Engineer: What surface does this antibody Fv cover on its target, a DUF1874 domain-containing protein from Bacillota? Here are the sequences.

Target: MSEGGKLPIALFNGTVATSNGTYHVEDITVEEAKQLIEKYGFLSAIGHEAVAEVMSYLFGVEIEMNRIQFQHQVGQKAIALKLTERPPEGSVLCREEMDKIGYSLKIMTRID

Starting design: VH: QVQLQQSGAELMKPGASVKISCKATGYTFTRYTIAWVKQRPGHGLEWIGEILISKGETNYNEKFKGKATFTADTSSNTAYMQLSSLTSEDSAVYYCARSPRLQFFFDYWGQGTTLTVSS VL: DIQMTQTTSSLSASLGDRVTISCRASQDIGYALNWYQQKPDGTVKLLIYYTFYLKSGVPSRFSGSGSGTDYSLTISNLEQEDIATYFCQQYSKDSSTFGGGTKLEIK

Predicted structure:
């Protein structure tokens, strides 16, 4: 069985299946997400700069916007952050704005 | 603009030590890893190891343990590799390269430093 | 340790050709495969990371593919500036290993 344990954690801004297949999706805490990216590293597939900024703040590591056609591999884990309110494109959030911003954080694993 | 500027060519005698520098500009030095790579004709590229700048943590290829030592100076944004007990086998071009923290590719490379070790 | 093999050490092609350079890993590396270009003057640049993804600024005539142990770099519509040596690299948290390189020449 390919576990995909050597694949980087994909980071993107929505629970979107980029490949046909079966996916498991559940909520994940910020601390659990930080542990996963420390263990496996990450690949940015984030298409919105504000999401990249919020993820960088939450995870304590620089994460850049990277508009690529992400190919979700079997066994690969992906962490999706969805903002409750999306700031205008090009906005720069200060620390106070980031502390108050609403979001959901999910992990998505491709089973097959 | 991201740039890694390496120190100039070195001519050394066997048994000596040499220190090669890699000065980083155009980015936040402490957010990246600096790796060192050896290239000899006929031997391709060899990863020597890397240093996580923020913590000073090093990871060496077993082949180069005892040969190479990595340091960094965050006040000058400069990474260093020291090679000890030089032999003719150490004659090569040495590159530094940058890797984003927790991502595994070298997105920018220095220009290379030629080391010649001869009697 | 993981060994990376580029069996073709040198390759000649004409301008406009489509060229494929192969790289084989000694074990499944899970797409942890990068491609680098080294010009004759020694400058090295990242072309492709994680098997598929072009580094920003790299021409779209470069592409990567593969899985498991077998990976390829393809250059379509070969140009004079593509004269270089091409290296694959396996790189993960645990290790980094390069292939032996493939020197591309234009006839």
């Amino acid at each position: 069985m390919s576990e995909g344990g050597k694949l980087p954690i994909a980071l993107f801004n929505g629970t979107v299946a980029t490949s046909n297949g079966t996916y498991h999706v559940e909520d994940i805490t910020v601390e659990e997400a930080k542990q996963l990216i420390e263990k496996y590293g990450f690949l940015s597939a984030i298409g919105h700069e504000a999401v990249a900024e919020v993820m960088s703040y939450l995870f304590g590591v620089e994460i850049e916007m990277n508009r690529i056609q992400f190919q979700h591999q079997v066994g690969q884990k992906a962490i999706a952050l969805k903002l409750t309110e999306r700031p205008p494109e090009g906005s720069v959030l200060c620390r106070e704005e980031m502390d108050k911003i609403g979001y959901s954080l999910k992990i998505m694993t491709r089973i097959d | 603009q991201v740039q890694l500027q390496q120190s100039g060519a070195e001519l050394m005698k066997p048994g000596a030590s040499v220190k090669i520098s890699c000065k980083a500009t155009g980015y936040t030095f402490t957010r990246y890893t600096i790796a060192w790579v050896k290239q000899r004709p006929g031997h391709g590229l060899e990863w020597i190891g890397e240093i996580l700048i923020s913590k000073g943590e090093t990871n060496y290829n077993e082949k180069f343990k005892g040969k190479a030592t990595f340091t960094a100076d965050t006040s000058s944004n400069t990474a260093y590799m020291q090679l000890s007990s030089l032999t003719s086998e150490d004659s090569a071009v040495y590159y530094c390269a940058r890797s984003p923290r927790l991502q595994f590719f070298f997105d920018y490379w220095g220009q290379g430093t030629t080391l010649t070790v001869s009697s | 340790d993981i060994q990376m093999t580029q069996t073709t050490s040198s390759l000649s092609a004409s301008l406009g050709d489509r060229v494929t350079i192969s790289c084989r890993a000694s074990q499944d590396i899970g797409y942890a495969l990068n491609w680098y270009q080294q010009k004759p003057d020694g400058t090295v640049k990242l072309l492709i990371y994680y098997t598929f993804y072009l580094k920003s600024g790299v021409p779209s005539r470069f592409s990567g593919s593969g899985s498991g142990t077998d990976y390829s770099l393809t250059i379509s519509n070969l140009e004079q500036e593509d004269i270089a040596t091409y290296f694959c690299q396996q790189y993960s948290k645990d290790s980094s290993t390069f292939g032996g390189g493939t020197k591309l020449e234009i006839k």

Analyst: It covers a helix end around E38, a strand carrying F42 and L43, and loops around L7, E62 and Q71. Numbering is sequential along each chain; binder residues are marked heavy or light, and unmarked ones are the target's. All structures and binding effects here are computed, not measured.

Engineer: What does heavy Q103A do in CDR-H3?

Analyst: It is predicted to bind worse. Alanine still meets F42, but probably covers less of it than glutamine. Elsewhere, heavy Y32 gains contact with E62, while light Y31 loses its hydrogen bond and packing with Q73. The starting design remains the parent, the best so far.

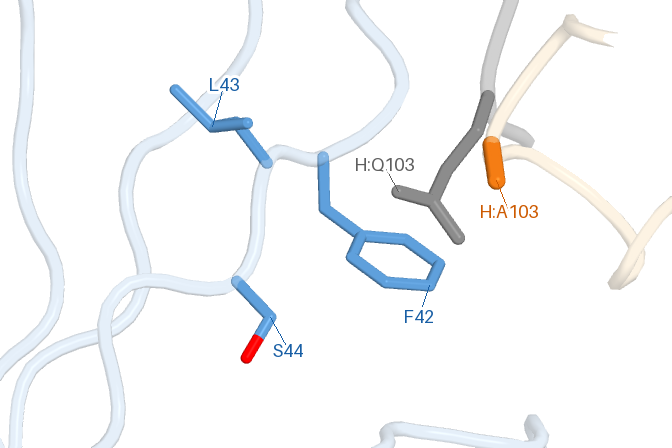
Heavy Q103A beside F42, L43 and S44, with the old side chain gray, the new one orange and target residues blue. Dashes in these pictures mark polar contacts in a single prediction; the text follows the consensus of the predictions, so the two can differ.

Engineer: And heavy R31K + light G30E, in CDR-H1 and CDR-L1?

Analyst: Predicted affinity is higher, and this variant becomes the parent. Heavy K31 keeps the arginine's salt bridge to E62. Light G30 only grazed L7, whereas the glutamate brushes G4, K6 and L7. A negative charge near K6 may help, but neither mutation can be credited separately.

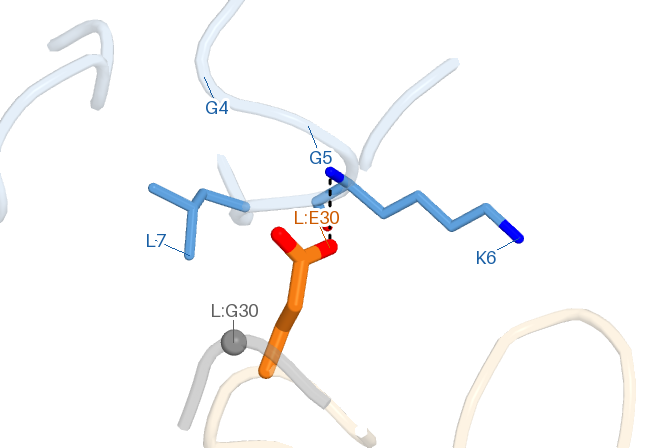
Light G30E near G4, G5, K6 and L7.

Engineer: What about light A32Y, also in CDR-L1?

Analyst: It outperforms the parent in silico and takes its place. Alanine had no steady contact. Tyrosine lies against K6, L7 and P8 and hydrogen-bonds to the backbone of K6, L7 and Y40, apparently filling unused space. Other residues gain too: heavy F104 meets G41, light Y50 bonds to the F42 backbone, and light F52 reaches Q73.

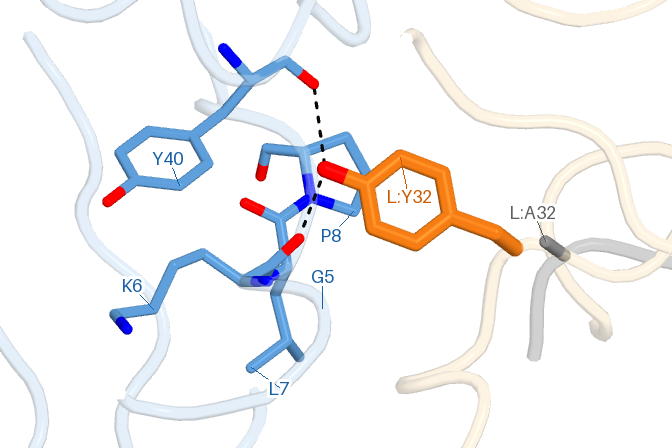
Light A32Y with G5, K6, L7, P8 and Y40.

Engineer: How does heavy F104L + light E30K fare?

Analyst: It is a poorer predicted binder and is dropped. In CDR-H3, the ring of heavy F104 rested on G41, while leucine only skims Y40. Light E30 lay against G5 and K6, while lysine keeps just G5. Either the lost ring or a positive charge near K6 could be responsible.

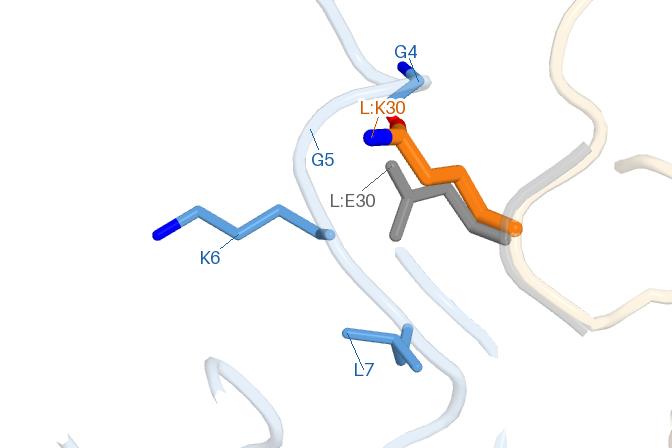
Light E30K near G4, G5, K6 and L7.

Engineer: What happens with heavy K55T in CDR-H2?

Analyst: Predicted affinity is essentially unchanged. Neither lysine nor threonine makes steady contact with the target, so the position seems to lie outside the interface. The parent stays.

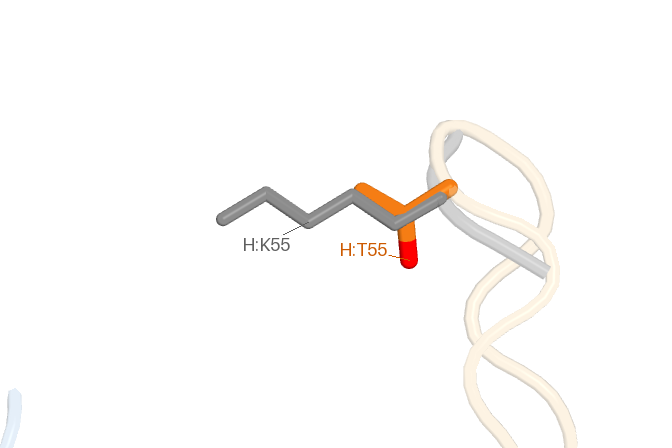
Heavy K55T, with no target residue close enough to be drawn.

Engineer: And heavy R101V, in CDR-H3?

Analyst: It performs about like the parent in silico and is not adopted. Valine retains the contact with V61 but gives up the arginine's salt bridge to E38. That bridge may be worth little, as often happens when water competes for both charges.

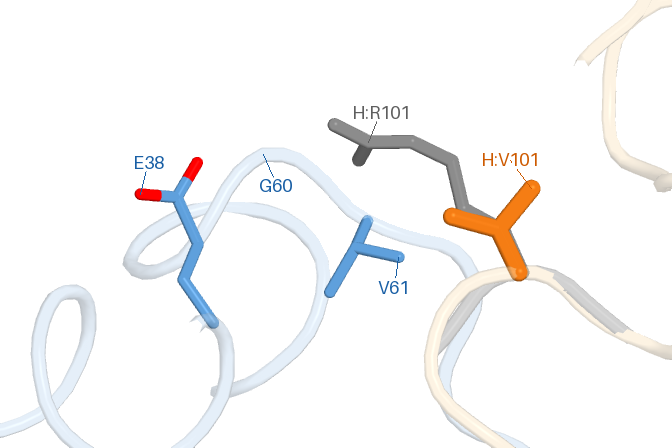
Heavy R101V with E38, G60 and V61.

Engineer: What does light Y49H do in the framework?

Analyst: It is predicted to bind far worse, so tyrosine stays. Light Y49 hydrogen-bonds to N66, while the shorter histidine only grazes L43 and N66. Light Y50 also loses its bond to the F42 backbone, and light F52 its contact with Q73. The tyrosine probably helps position the adjoining CDR-L2 as well as reaching the target itself.

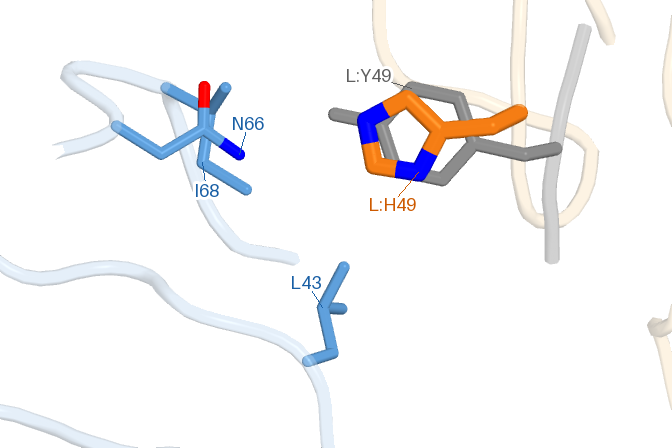
Light Y49H with L43, N66 and I68.

Engineer: How about heavy R101V + light F52I?

Analyst: No real change in affinity is predicted, and the parent stands. Heavy V101 again keeps V61 and gives up E38. In CDR-L2, light F52 touched Q71 and Q73, while isoleucine touches only Q71. A nonpolar side chain without a ring appears adequate there.

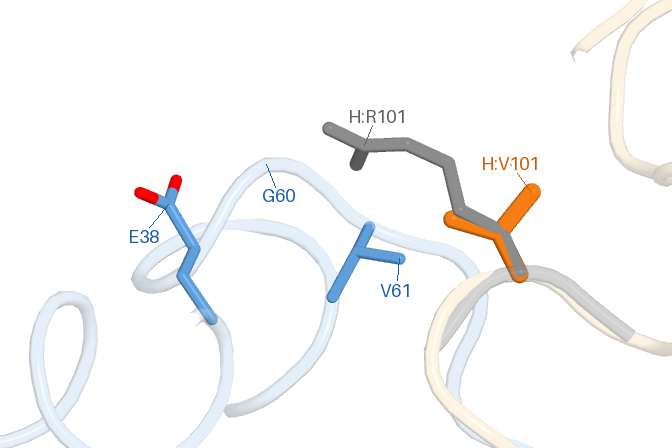
Heavy R101V beside E38, G60 and V61.

Engineer: And heavy L102N + light E30G + light Y32F?

Analyst: That combination is expected to reduce affinity and is set aside. In CDR-H3, heavy L102 nestles against I37, E38 and F42. Asparagine keeps I37, F42 and the backbone bond to F42, and hydrogen-bonds to E38, but puts a polar group on a largely greasy patch. Light G30 retains only a faint touch on K6, and light F32 keeps the ring contacts without the hydroxyl's bonds. Light D28 gains K6 while heavy R101 loses V61. The cost cannot be assigned to one mutation.

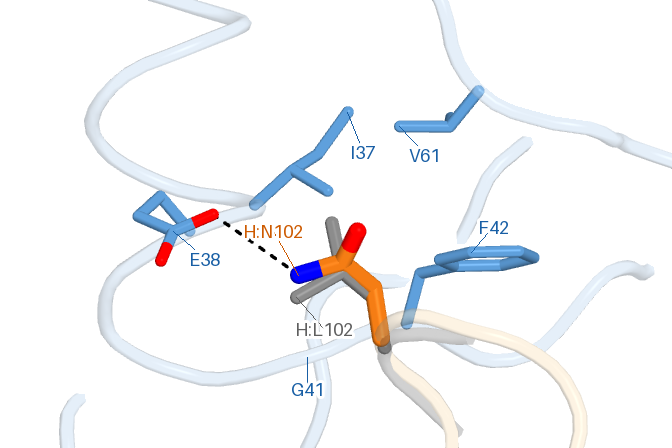
Heavy L102N among I37, E38, G41, F42 and V61.

Engineer: What comes of light Y31S in CDR-L1?

Analyst: It is predicted to bind about as well as the parent, which is retained. Tyrosine lay against L7 and Q73 and hydrogen-bonded to Q73; serine merely brushes L7. The contacts don't explain why so much can be lost so cheaply.

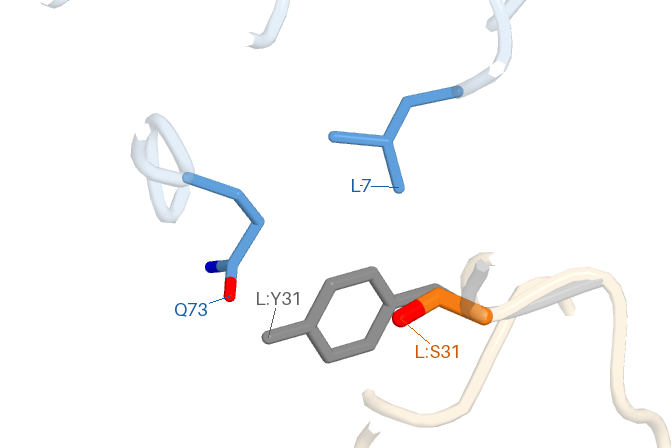
Light Y31S with L7 and Q73.

Engineer: And light Y32D?

Analyst: Predicted affinity is lower, so it is not kept. Aspartate makes no steady contact where tyrosine engaged K6, L7, P8 and Y40. The contacts that arrived with the tyrosine, at heavy F104, light Y50 and light F52, vanish too. Even with K6 nearby, a short acid seems no substitute for a ring.

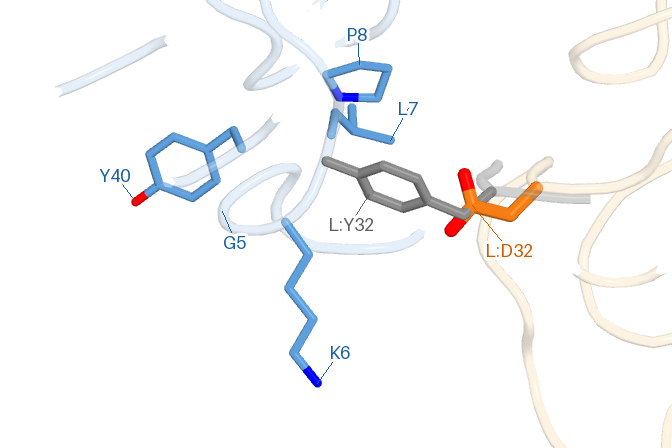
Light Y32D with G5, K6, L7, P8 and Y40.

Engineer: What about heavy L102W + light F52S?

Analyst: It underperforms in silico and is discarded. Tryptophan keeps the leucine's contacts and adds V61, but light S52 loses both Q71 and Q73. Light K93, in CDR-L3, also loses its hydrogen bond to the E38 backbone. The bulky indole may disturb the fit near the helix, or serine may be too small; the pair cannot distinguish these.

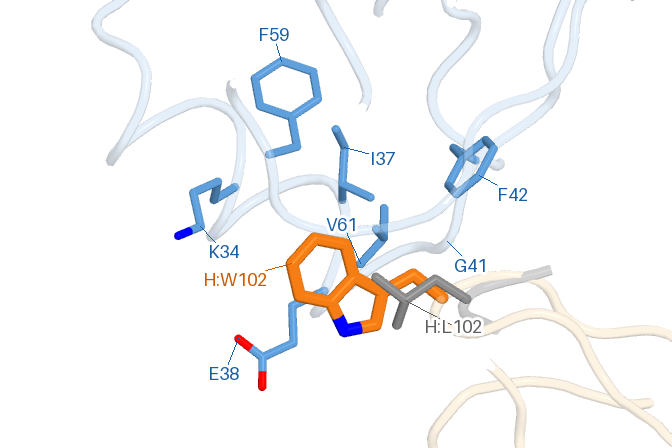
Heavy L102W among K34, I37, E38, G41, F42, F59 and V61.

Engineer: How does light E30S + light Y32F compare?

Analyst: It comes out level in silico, leaving the parent in place. Light S30 keeps K6 but not G5. Light F32 still lies against K6, L7 and P8, without tyrosine's backbone hydrogen bonds. This suggests that the ring matters more than the hydroxyl, and that light position 30 needs no negative charge.

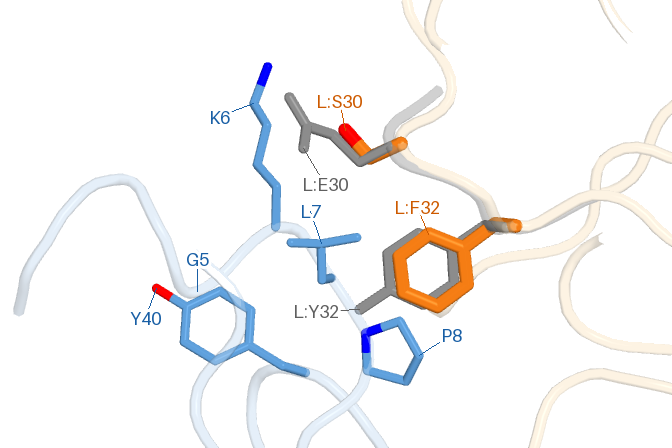
Light E30S + light Y32F with G5, K6, L7, P8 and Y40.

Engineer: And heavy Y32R + heavy L102F?

Analyst: Predicted affinity stays about the same, and so does the parent. In CDR-H1, heavy Y32 only grazed E64; arginine forms a salt bridge with E62, but heavy K31 loses its own, so the glutamate just changes partners. Heavy F102 adds V61 to the leucine's contacts, while light K93 loses its bond to E38. Gains and losses plausibly cancel.

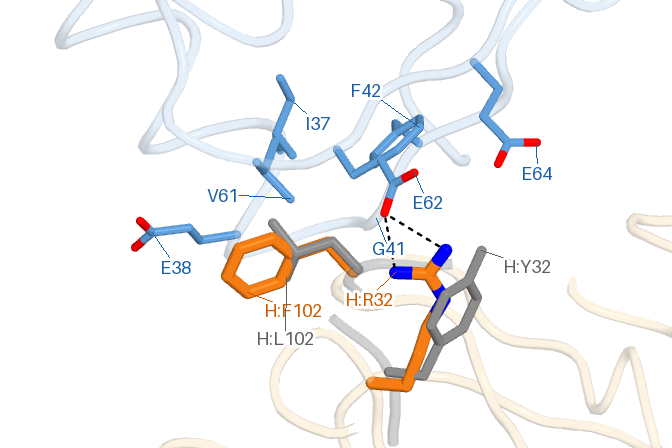
Heavy Y32R + heavy L102F with I37, E38, G41, F42, V61, E62 and E64.

Engineer: What of heavy L102F + light Y50F + light F52Q?

Analyst: This variant is predicted to bind worse and is not carried forward. Heavy F102 again reaches V61, though heavy R101 loses it. In CDR-L2, light F50 keeps P8 and L43 but cannot bond to the F42 backbone. Light Q52 trades packing against Q71 and Q73 for a hydrogen bond to Q71. Any of these could contribute.

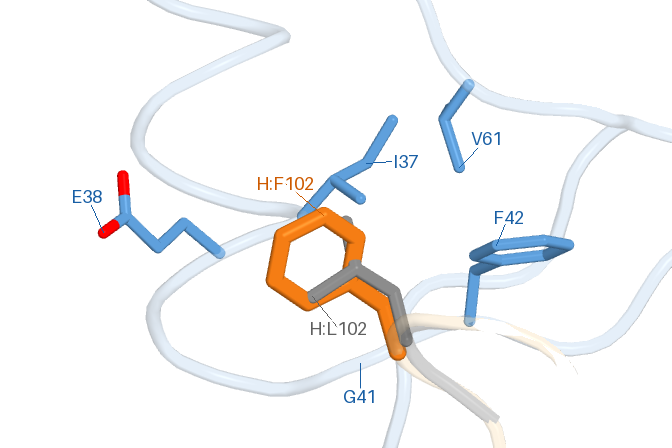
Heavy L102F among I37, E38, G41, F42 and V61.

Engineer: And light Y50F alone?

Analyst: It is a poorer predicted binder, so the parent keeps tyrosine. The ring still meets P8 and L43, but the bond to the F42 backbone goes, along with the contacts of heavy F104 with G41 and light Y53 with L43. Only a hydroxyl is removed, so that group likely helps seat this region. Its loss could also account for the preceding result.

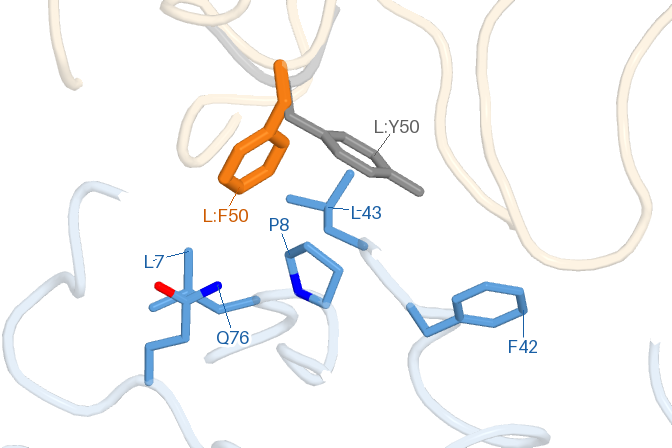
Light Y50F with L7, P8, F42, L43 and Q76.

Engineer: What does light Y32V do?

Analyst: It is expected to reduce affinity and is not adopted. Valine touches only P8, losing the tyrosine's packing against K6 and L7 and all its hydrogen bonds. Being nonpolar seems insufficient without the reach and flat face of a ring.

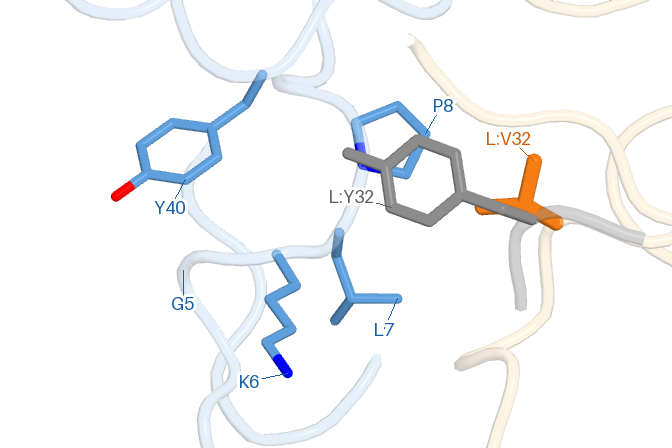
Light Y32V with G5, K6, L7, P8 and Y40.

Engineer: And heavy F104Y + light E30G + light Y31M?

Analyst: It is predicted to bind better and becomes the parent. Heavy Y104 rests on G41 as phenylalanine did. Light G30 gives up G5 and only skims K6. Light M31 loses the hydrogen bond to Q73 but still touches L7 and Q73, adds P8, and forms a backbone-to-backbone bond with K6. Glycine and the flexible methionine may let CDR-L1 settle closer, though no mutation here is isolated.

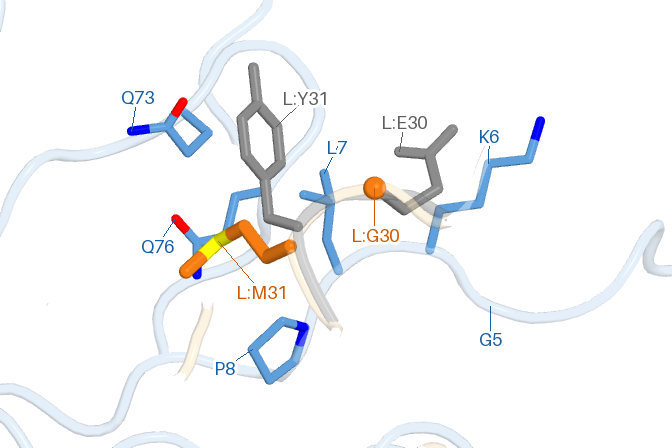
Light E30G + light Y31M with G5, K6, L7, P8, Q73 and Q76.

Engineer: Which design is best overall?

Analyst: That last variant, whose modelled interface is confident and whose predicted affinity is far higher than the starting design's. It carries heavy R31K + heavy F104Y + light Y31M + light A32Y, with light position 30 back at glycine.

Final design: VH: QVQLQQSGAELMKPGASVKISCKATGYTFTKYTIAWVKQRPGHGLEWIGEILISKGETNYNEKFKGKATFTADTSSNTAYMQLSSLTSEDSAVYYCARSPRLQYFFDYWGQGTTLTVSS VL: DIQMTQTTSSLSASLGDRVTISCRASQDIGMYLNWYQQKPDGTVKLLIYYTFYLKSGVPSRFSGSGSGTDYSLTISNLEQEDIATYFCQQYSKDSSTFGGGTKLEIK

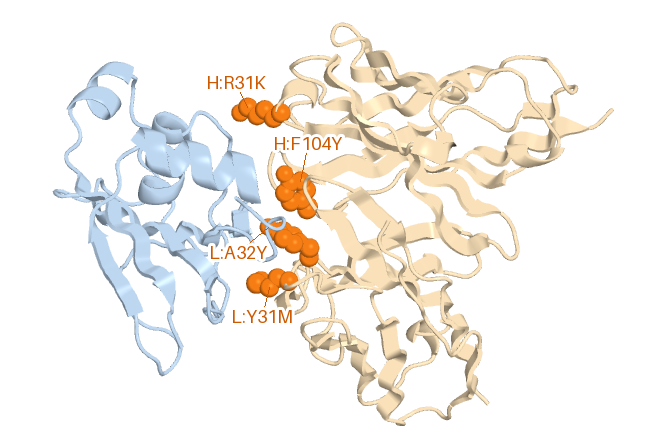
The whole final complex, with the target pale blue, the binder pale orange and side chains that differ from the start as orange spheres.

Engineer: So what does this target want from a binder?

Analyst: The predictions favor an aromatic ring at light 32 against K6, L7 and P8, and tyrosines at light 49 and 50 to reach N66 and the F42 backbone. Beside F42, they favor keeping heavy Q103 and a hydrophobic residue at heavy 102, where nothing tried shows an advantage over leucine. Less certainly, because the mutations come in groups, they favor a ring at heavy 104 over G41, light G30 with light M31, a nonpolar residue at light 52, and a positive charge near E62.

Heavy 55, the charge at heavy 101 and the ring at light 31 appear dispensable. The predictions argue against small or acidic residues at light 32, alanine at heavy 103, removing the hydroxyl of light Y50 and, most strongly, histidine at light 49.